Nanobody mutations against a DUF2624 family protein

The target is a DUF2624 family protein from Amphibacillus, possibly a single domain of it: MNPIFKKVVRKKLTEVSPSELIIQAQDYQVELTQNQATQIVNMLKQKKLDPFKKTDLVKMLTFLEQITDQATVKKAKIILNQFIKQYDIAEWFY

The starting nanobody, numbered sequentially along its chain: QVQLQESGGGLVQAGGSLRLSCAASGNTSGIDFAGWYRQAPGKERELVAGITSDGSTYYADSVKGRFTISRDNAKNTVYLQMNSLKPEDTAVYYCAVGRVRLFPGFRLTQYWGQGTQVTVSS

Backbone model:
Amino acid sequence: MNPIFKKVVRKKLTEVSPSELIIQAQDYQVELTQNQATQIVNMLKQKKLDPFKKTDLVKMLTFLEQITDQATVKKAKIILNQFIKQYDIAEWFY
Amino acid sequence: QVQLQESGGGLVQAGGSLRLSCAASGNTSGIDFAGWYRQAPGKERELVAGITSDGSTYYADSVKGRFTISRDNAKNTVYLQMNSLKPEDTAVYYCAVGRVRLFPGFRLTQYWGQGTQVTVSS
């Protein structure tokens, strides 16, 4: 387990700009408006949620649904699962 | 490429202190974290202490209160101050640094030092 990497990822999530988020989401065929992206970035900066803690991840996905829609959350879950498999990081989640 | 040069290892009696140094050279821009790992014979390598670019730290439970990680950004050097050393601290200590990229796709890149032996005699 690499706890320092989880800290770095969490920090990097708070540093994402709305423009970066829109561009990255497009690579996964998710369209975000500027307003949606700004709200997501603000949620990431304002809340002390750990994306690797399962209960916090559920909260983050709930906020994402409120900002966007159920279809976007479904895609986000698929992307997350693909990411977990690609980098073999299931053990990071607790 | 990043190159790491470790120093400060050696033999010390239990209760003593050592200070490990890790000097980074090459393309050191964008390093997100640095840390010290150790590996005792027959055991897996474990993270002992780490420091992020924003100054957040991590310590393994076995070394909390005894070890302190710090850095000197002007010298591109990371330090591990090891106090109150115990025989169970005997290991090869490795410096590592890394970068994390979230966009355009997730990527983790790590660079490792060659290791320095720390031996704590009873």
């Amino acid at each position: 387990m690499n706890p320092i990497f989880k800290k770095v990822v969490r920090k990097k999530l708070t540093e994402v700009s709305p423009s970066e988020l829109i561009i990255q989401a497009q690579d996964y065929q998710v369209e975000l408006t500027q307003n949606q992206a700004t709200q997501i970035v603000n949620m990431l900066k304002q809340k002390k949620l750990d994306p690797f803690k399962k209960t916090d991840l559920v909260k983050m996905l709930t906020f994402l649904e409120q900002i966007t829609d159920q279809a976007t959350v479904k895609k986000a879950k698929i992307i997350l699962n693909q990411f977990i498999k690609q980098y073999d990081i299931a053990e990071w989640f607790y | 490429q990043v190159q790491l040069q470790e120093s400060g290892g050696g033999l010390v009696q239990a209760g003593g202190s050592l200070r490990l140094s890790c000097a980074a050279s090459g393309n050191t821009s964008g390093i997100d974290f640095a840390g010290w790992y150790r590996q005792a014979p027959g055991k897996e390598r474990e993270l002992v202490a780490g420091i992020t670019s924003d100054g957040s730290t991590y310590y393994a439970d076995s070394v909390k209160g005894r070890f302190t990680i710090s850095r000197d950004n002007a010298k591109n050097t990371v330090y591990l101050q090891m106090n109150s050393l115990k025989p169970e601290d005997t290991a090869v200590y490795y410096c590592a640094v890394g970068r994390v990229r979230l966009f355009p796709g997730f990527r983790l890149t790590q660079y490792w030092g060659q290791g320095t032996q720390v031996t704590v005699s009873s």

All structures and binding effects described here are predicted by computation, and none has been measured.

What does D32P/L108I do to the starting nanobody? It is predicted to be very harmful. Originally, D32 in the binder's CDR1 rests on target V8 and forms a salt bridge with K12, while L108 in CDR3 lies against target F5. Proline has no charge to pair with lysine and constrains the backbone, which may matter, but the mutant has no reliable pose to inspect.

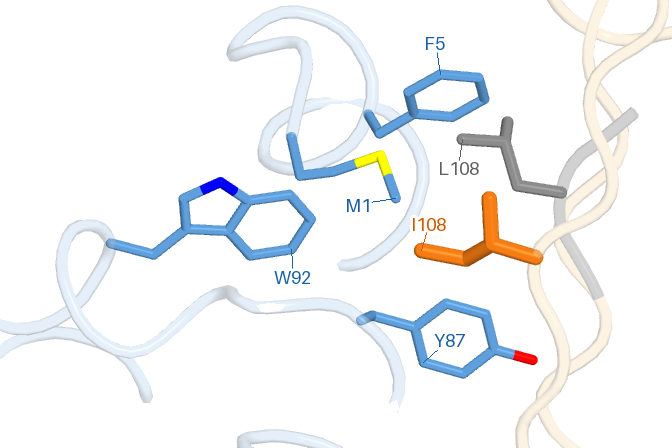
L108I beside target M1, F5, Y87 and W92, with the old side chain gray, the new one orange and target residues blue. These views use one predicted model apiece and draw its polar contacts as dashes; the text counts only contacts that most of the models share.

What about R107F/L108I? This pair is predicted to be harmless, with no real gain. In CDR3, R107 only grazed target Y87, whereas F107 meets F83, and I108 adds V9 to its F5 contact. The pose shifts, giving binder D54 a salt bridge with target K11 but costing contacts with V8 and V16 and a backbone hydrogen bond to K12. Gains and losses seem to cancel, and the starting design remains the incumbent, the best so far.

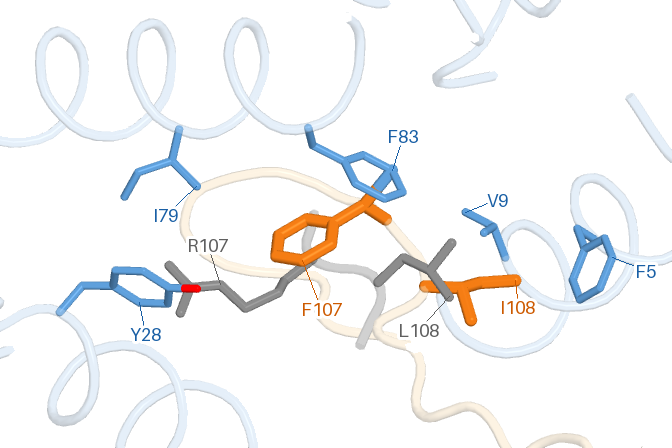
R107F/L108I near target F5, V9 and F83, with the old binder laid onto the new pose.

How does D32G/L108M fare? The prediction is that it is harmful. The flexible M108 reaches beyond target F5 to M1, Y87 and W92, and hydrogen-bonds to Y87 through the backbone. But G32 loses the K12 salt bridge and hardly reaches V8, and binder V100 loses its backbone bond to K12. Weakening the hold on that lysine may outweigh the added packing.

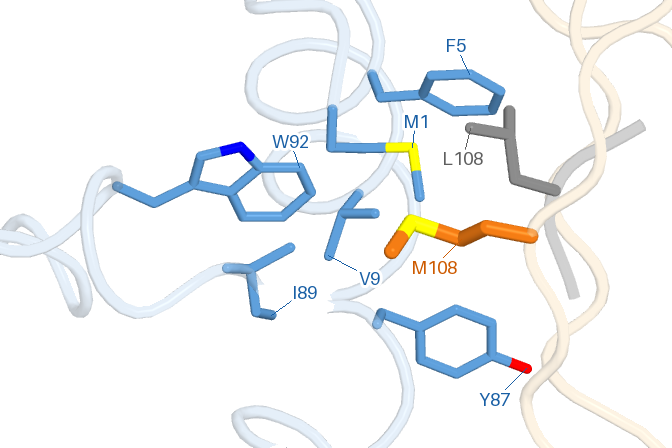
L108M among target M1, F5, Y87 and W92.

What happens with F103M/L108I? It is predicted to be helpful and becomes the incumbent. In CDR3, F103 touched target V16 and Q24; M103 keeps these and adds E20 and L21, perhaps because a flexible chain follows the helix surface better than a ring. I108 holds F5 and gains M1 and Y87, with a backbone hydrogen bond to Y87. Binder F33 loses target V8, but both mutations broaden their packing, and either could contribute.

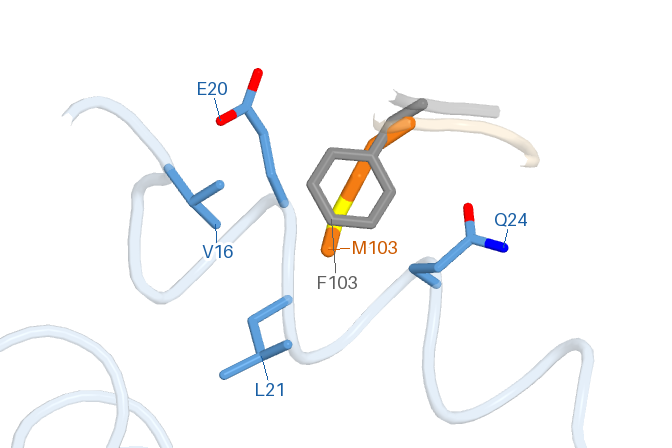
F103M against target V16, E20, L21 and Q24.

What comes of adding F33A/D54E? These mutations are predicted to be helpful, and both are carried forward. A33 in CDR1 still contacts target I4 and F5, so the ring appears dispensable. In CDR2, D54 merely lay against target K11, while E54 also forms a salt bridge with it. Glutamate's extra reach is a plausible reason for the gain, though the smaller residue at 33 may share the credit.

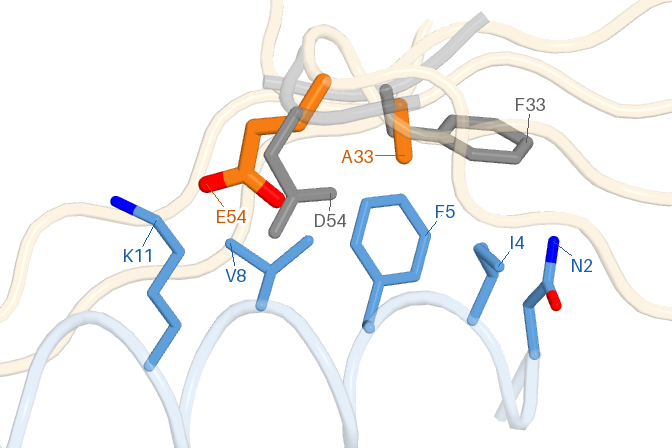
F33A/D54E with target I4, F5, V8 and K11.

How does the incumbent take S56R/V100D? The predicted effect is very harmful, leaving no dependable pose. S56 in CDR2 only brushed target I4, but V100 in CDR3 nestled against F5, V8 and K12, with a backbone hydrogen bond to K12. Burying a carboxylate in that largely nonpolar spot is probably costly, and a bulky arginine at 56 may add to the trouble.

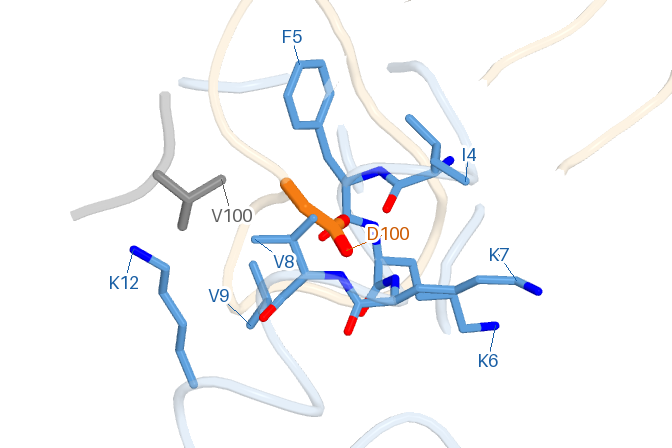
V100D near target F5, V8 and K12, with the mutant laid onto the earlier design's pose.

And E54Q/P104V? This mutant is predicted to be harmful. Q54 is about the size of glutamate and still lies against target K11, but being neutral it forms no salt bridge, which suggests that the charge matters. Position 104 in CDR3 only skims target Q24 either way, yet removing proline may loosen the loop, and neighboring M103 does lose target L21.

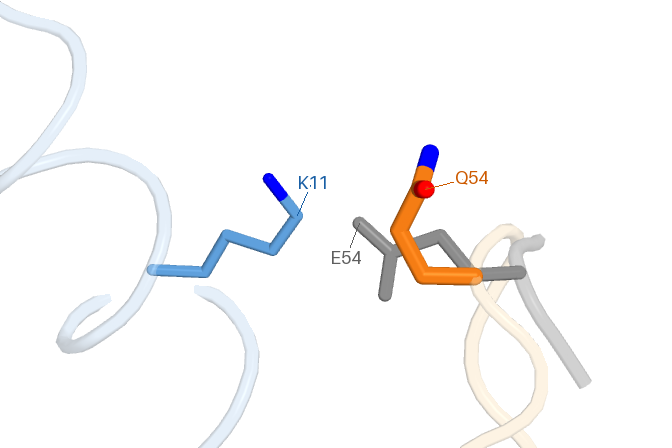
E54Q beside target K11.

What follows from D32L/I108K? Together they are predicted to be very harmful, and no trustworthy pose emerges. Leucine could in principle cover target V8 but cannot replace the D32 salt bridge to K12. Lysine brings a charge to the spot where I108 lay among target M1, F5 and Y87. Either mismatch could be responsible.

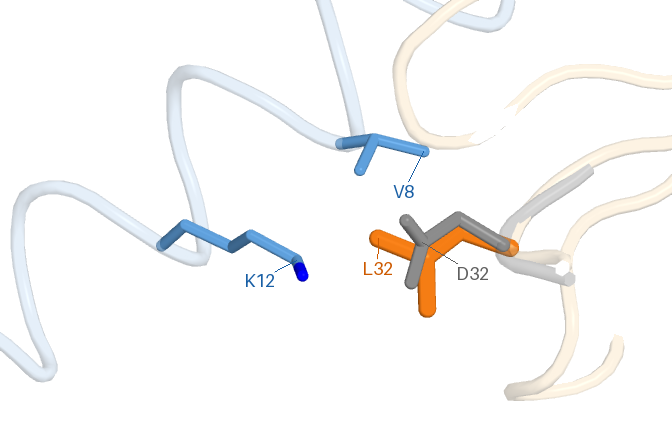
D32L near target V8 and K12, with the mutant laid onto the earlier design's pose.

Where does D32F/G98D lead? It too is predicted to be very harmful. Phenylalanine removes the acid that paired with target K12, while aspartate puts bulk and charge at the base of CDR3, where G98 sat just within reach of target F5. With the pose uncertain, crowding and lost charge pairing are only possible explanations.

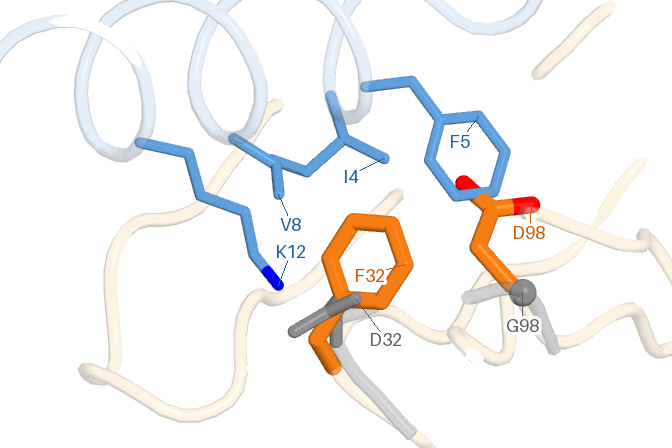
D32F/G98D near target I4, F5, V8 and K12, with the mutant laid onto the earlier design's pose.

What is the effect of Y58F/R99N? It is predicted to be harmless but no improvement, so the incumbent stays. Y58 in CDR2 rested on target P3, and F58 makes only glancing contact with P3 and I4. In CDR3, position 99 scarcely meets target F5 as either arginine or asparagine. Neither the tyrosine hydroxyl nor the arginine charge seems essential.

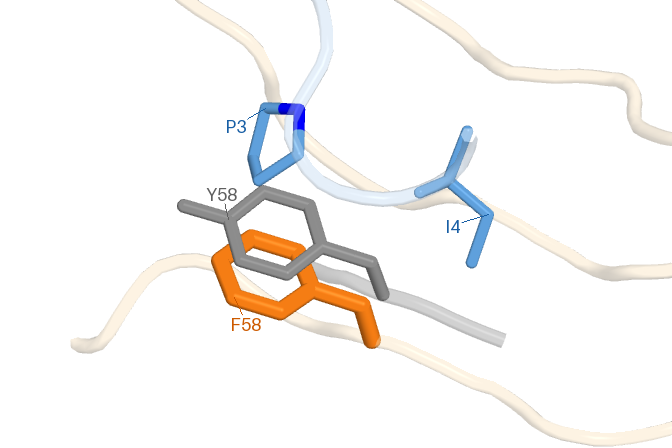
Y58F beside target P3 and I4.

What does G35S/Y58H bring? The pair is predicted to be helpful and joins the incumbent. G35 in CDR1 had no stable contact, whereas the small hydroxyl side chain of S35 hydrogen-bonds to target N2. H58 rests on target P3 as tyrosine did. The added bond is the visible difference, although serine is not tested apart from histidine.

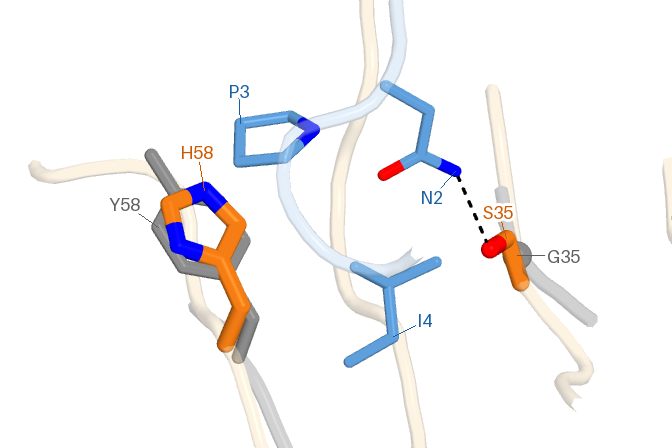
G35S/Y58H with target N2, P3 and I4.

How about M103F/Q110E? The mutant is predicted to be harmless, about level with the incumbent, and is not kept. Restoring phenylalanine gives up target E20 and L21 but retains V16 and Q24, while CDR3 position 110 lies against target F5 with or without a charge. Unless E110 compensates, methionine's wider contact is worth less than it looks.

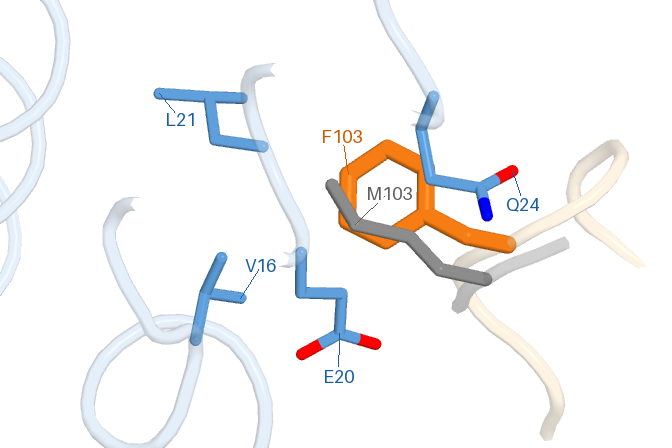
M103F against target V16, E20, L21 and Q24.

What results from A33G/L102Q? A very harmful effect is predicted. L102 in CDR3 lay against target K12 and L13; Q102 makes hydrogen bonds involving K12 and Q24 but leaves L13, and binder M103 loses target V16 and L21. G33 almost lets go of target I4, and binder T52 loses it too. The new polar bonds apparently cannot repay so much nonpolar packing.

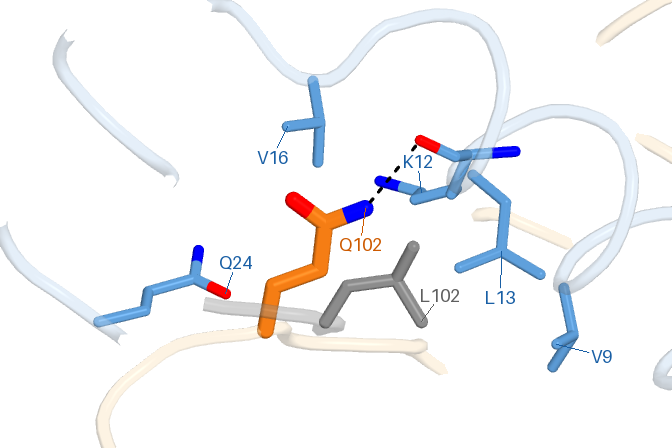
L102Q among target K12, L13, V16 and Q24.

What does D32E/R107F do? It is predicted to be harmful. E32 keeps target V8 and the K12 salt bridge, and F107 only grazes target Y87, as arginine did. However, binder V100 loses its backbone hydrogen bond to K12. The longer acid may disturb the arrangement around that lysine, though the bond also vanished in the earlier R107F mutant, so the cause is unsettled.

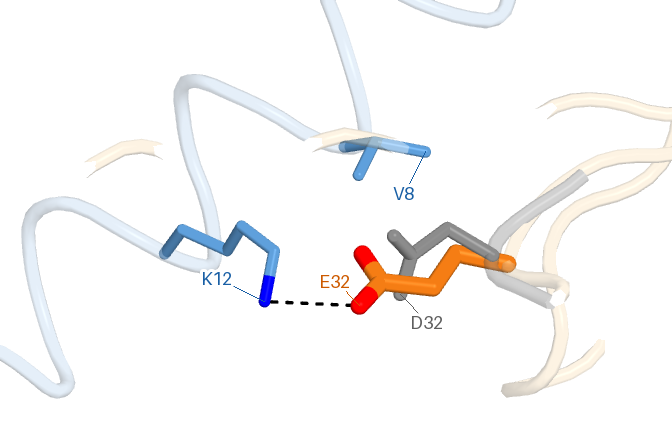
D32E beside target V8 and K12.

How does V100S/F106W turn out? Very harmful is the prediction, with no credible pose. Serine offers less nonpolar surface than V100 presented to target F5 and V8, and like aspartate it may be too polar there. F106 in CDR3 fitted among target V9, F83 and Y87, where tryptophan could be too large.

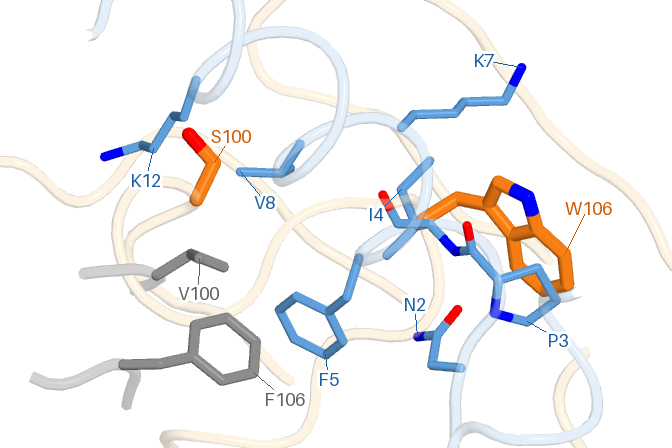
V100S/F106W with target F5, V8 and K12 among the residues drawn, the mutant laid onto the earlier design's pose.

What about S35L/G105L? This combination is predicted to be harmful. L35 exchanges the hydrogen bond to target N2 for packing on I4 and F5. In CDR3, L105 loses glycine's backbone hydrogen bond to target Q24 and only brushes Q24 and Y28, although binder P104 picks up a backbone bond to Q24. Small residues seem to suit one or both sites better.

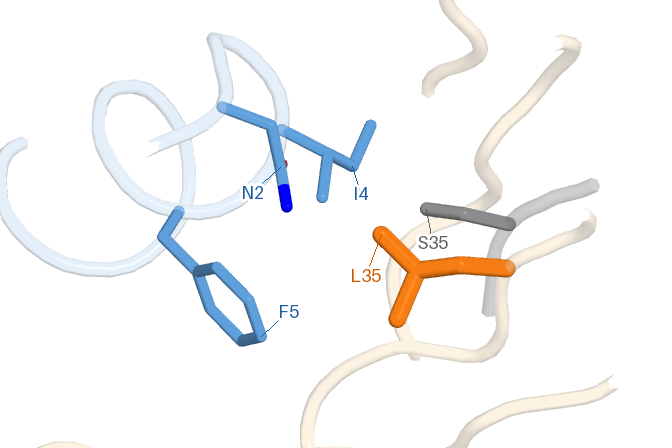
S35L near target N2, I4 and F5.

Which design is best overall? It is the incumbent carrying F33A/G35S/D54E/Y58H/F103M/L108I, predicted to bind far better than the start, with a confidently modelled interface.

Its sequence is: QVQLQESGGGLVQAGGSLRLSCAASGNTSGIDAASWYRQAPGKERELVAGITSEGSTHYADSVKGRFTISRDNAKNTVYLQMNSLKPEDTAVYYCAVGRVRLMPGFRITQYWGQGTQVTVSS

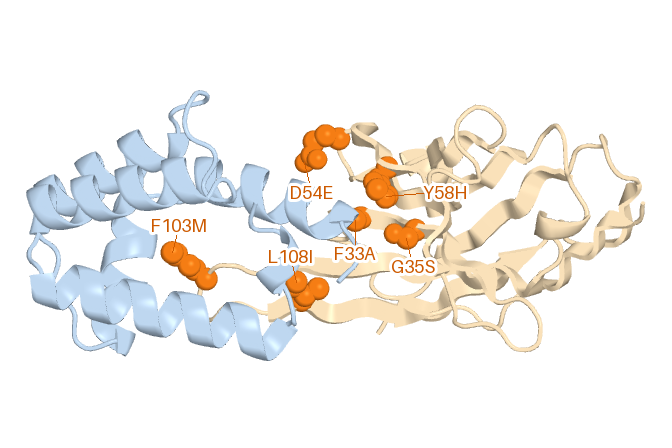
The final complex, with the target pale blue, the binder pale orange and side chains that differ from the start as orange spheres.

What does this target want from a binder? The predictions favor nonpolar CDR3 side chains across its helices: V100 on target F5 and V8, L102 on K12 and L13, methionine or phenylalanine at 103 on V16 and Q24, F106 on V9, F83 and Y87, and I108 on M1, F5 and Y87. They also favor acids facing its lysines, with binder D32 at K12 and E54 at K11. Near the target's N-terminus, binder S35 and framework Y37 hydrogen-bond to N2, A33 suffices against I4, and H58 covers P3.

The predictions argue against replacing binder D32, even with glutamate, neutralizing E54, putting polar or charged side chains at 100, 102 or 108, and adding bulk at 98, 105 or 106 or a leucine at 35. Since every mutant carries a pair of mutations, these preferences remain inferences, strongest for positions 32 and 100, where different replacements all fare poorly.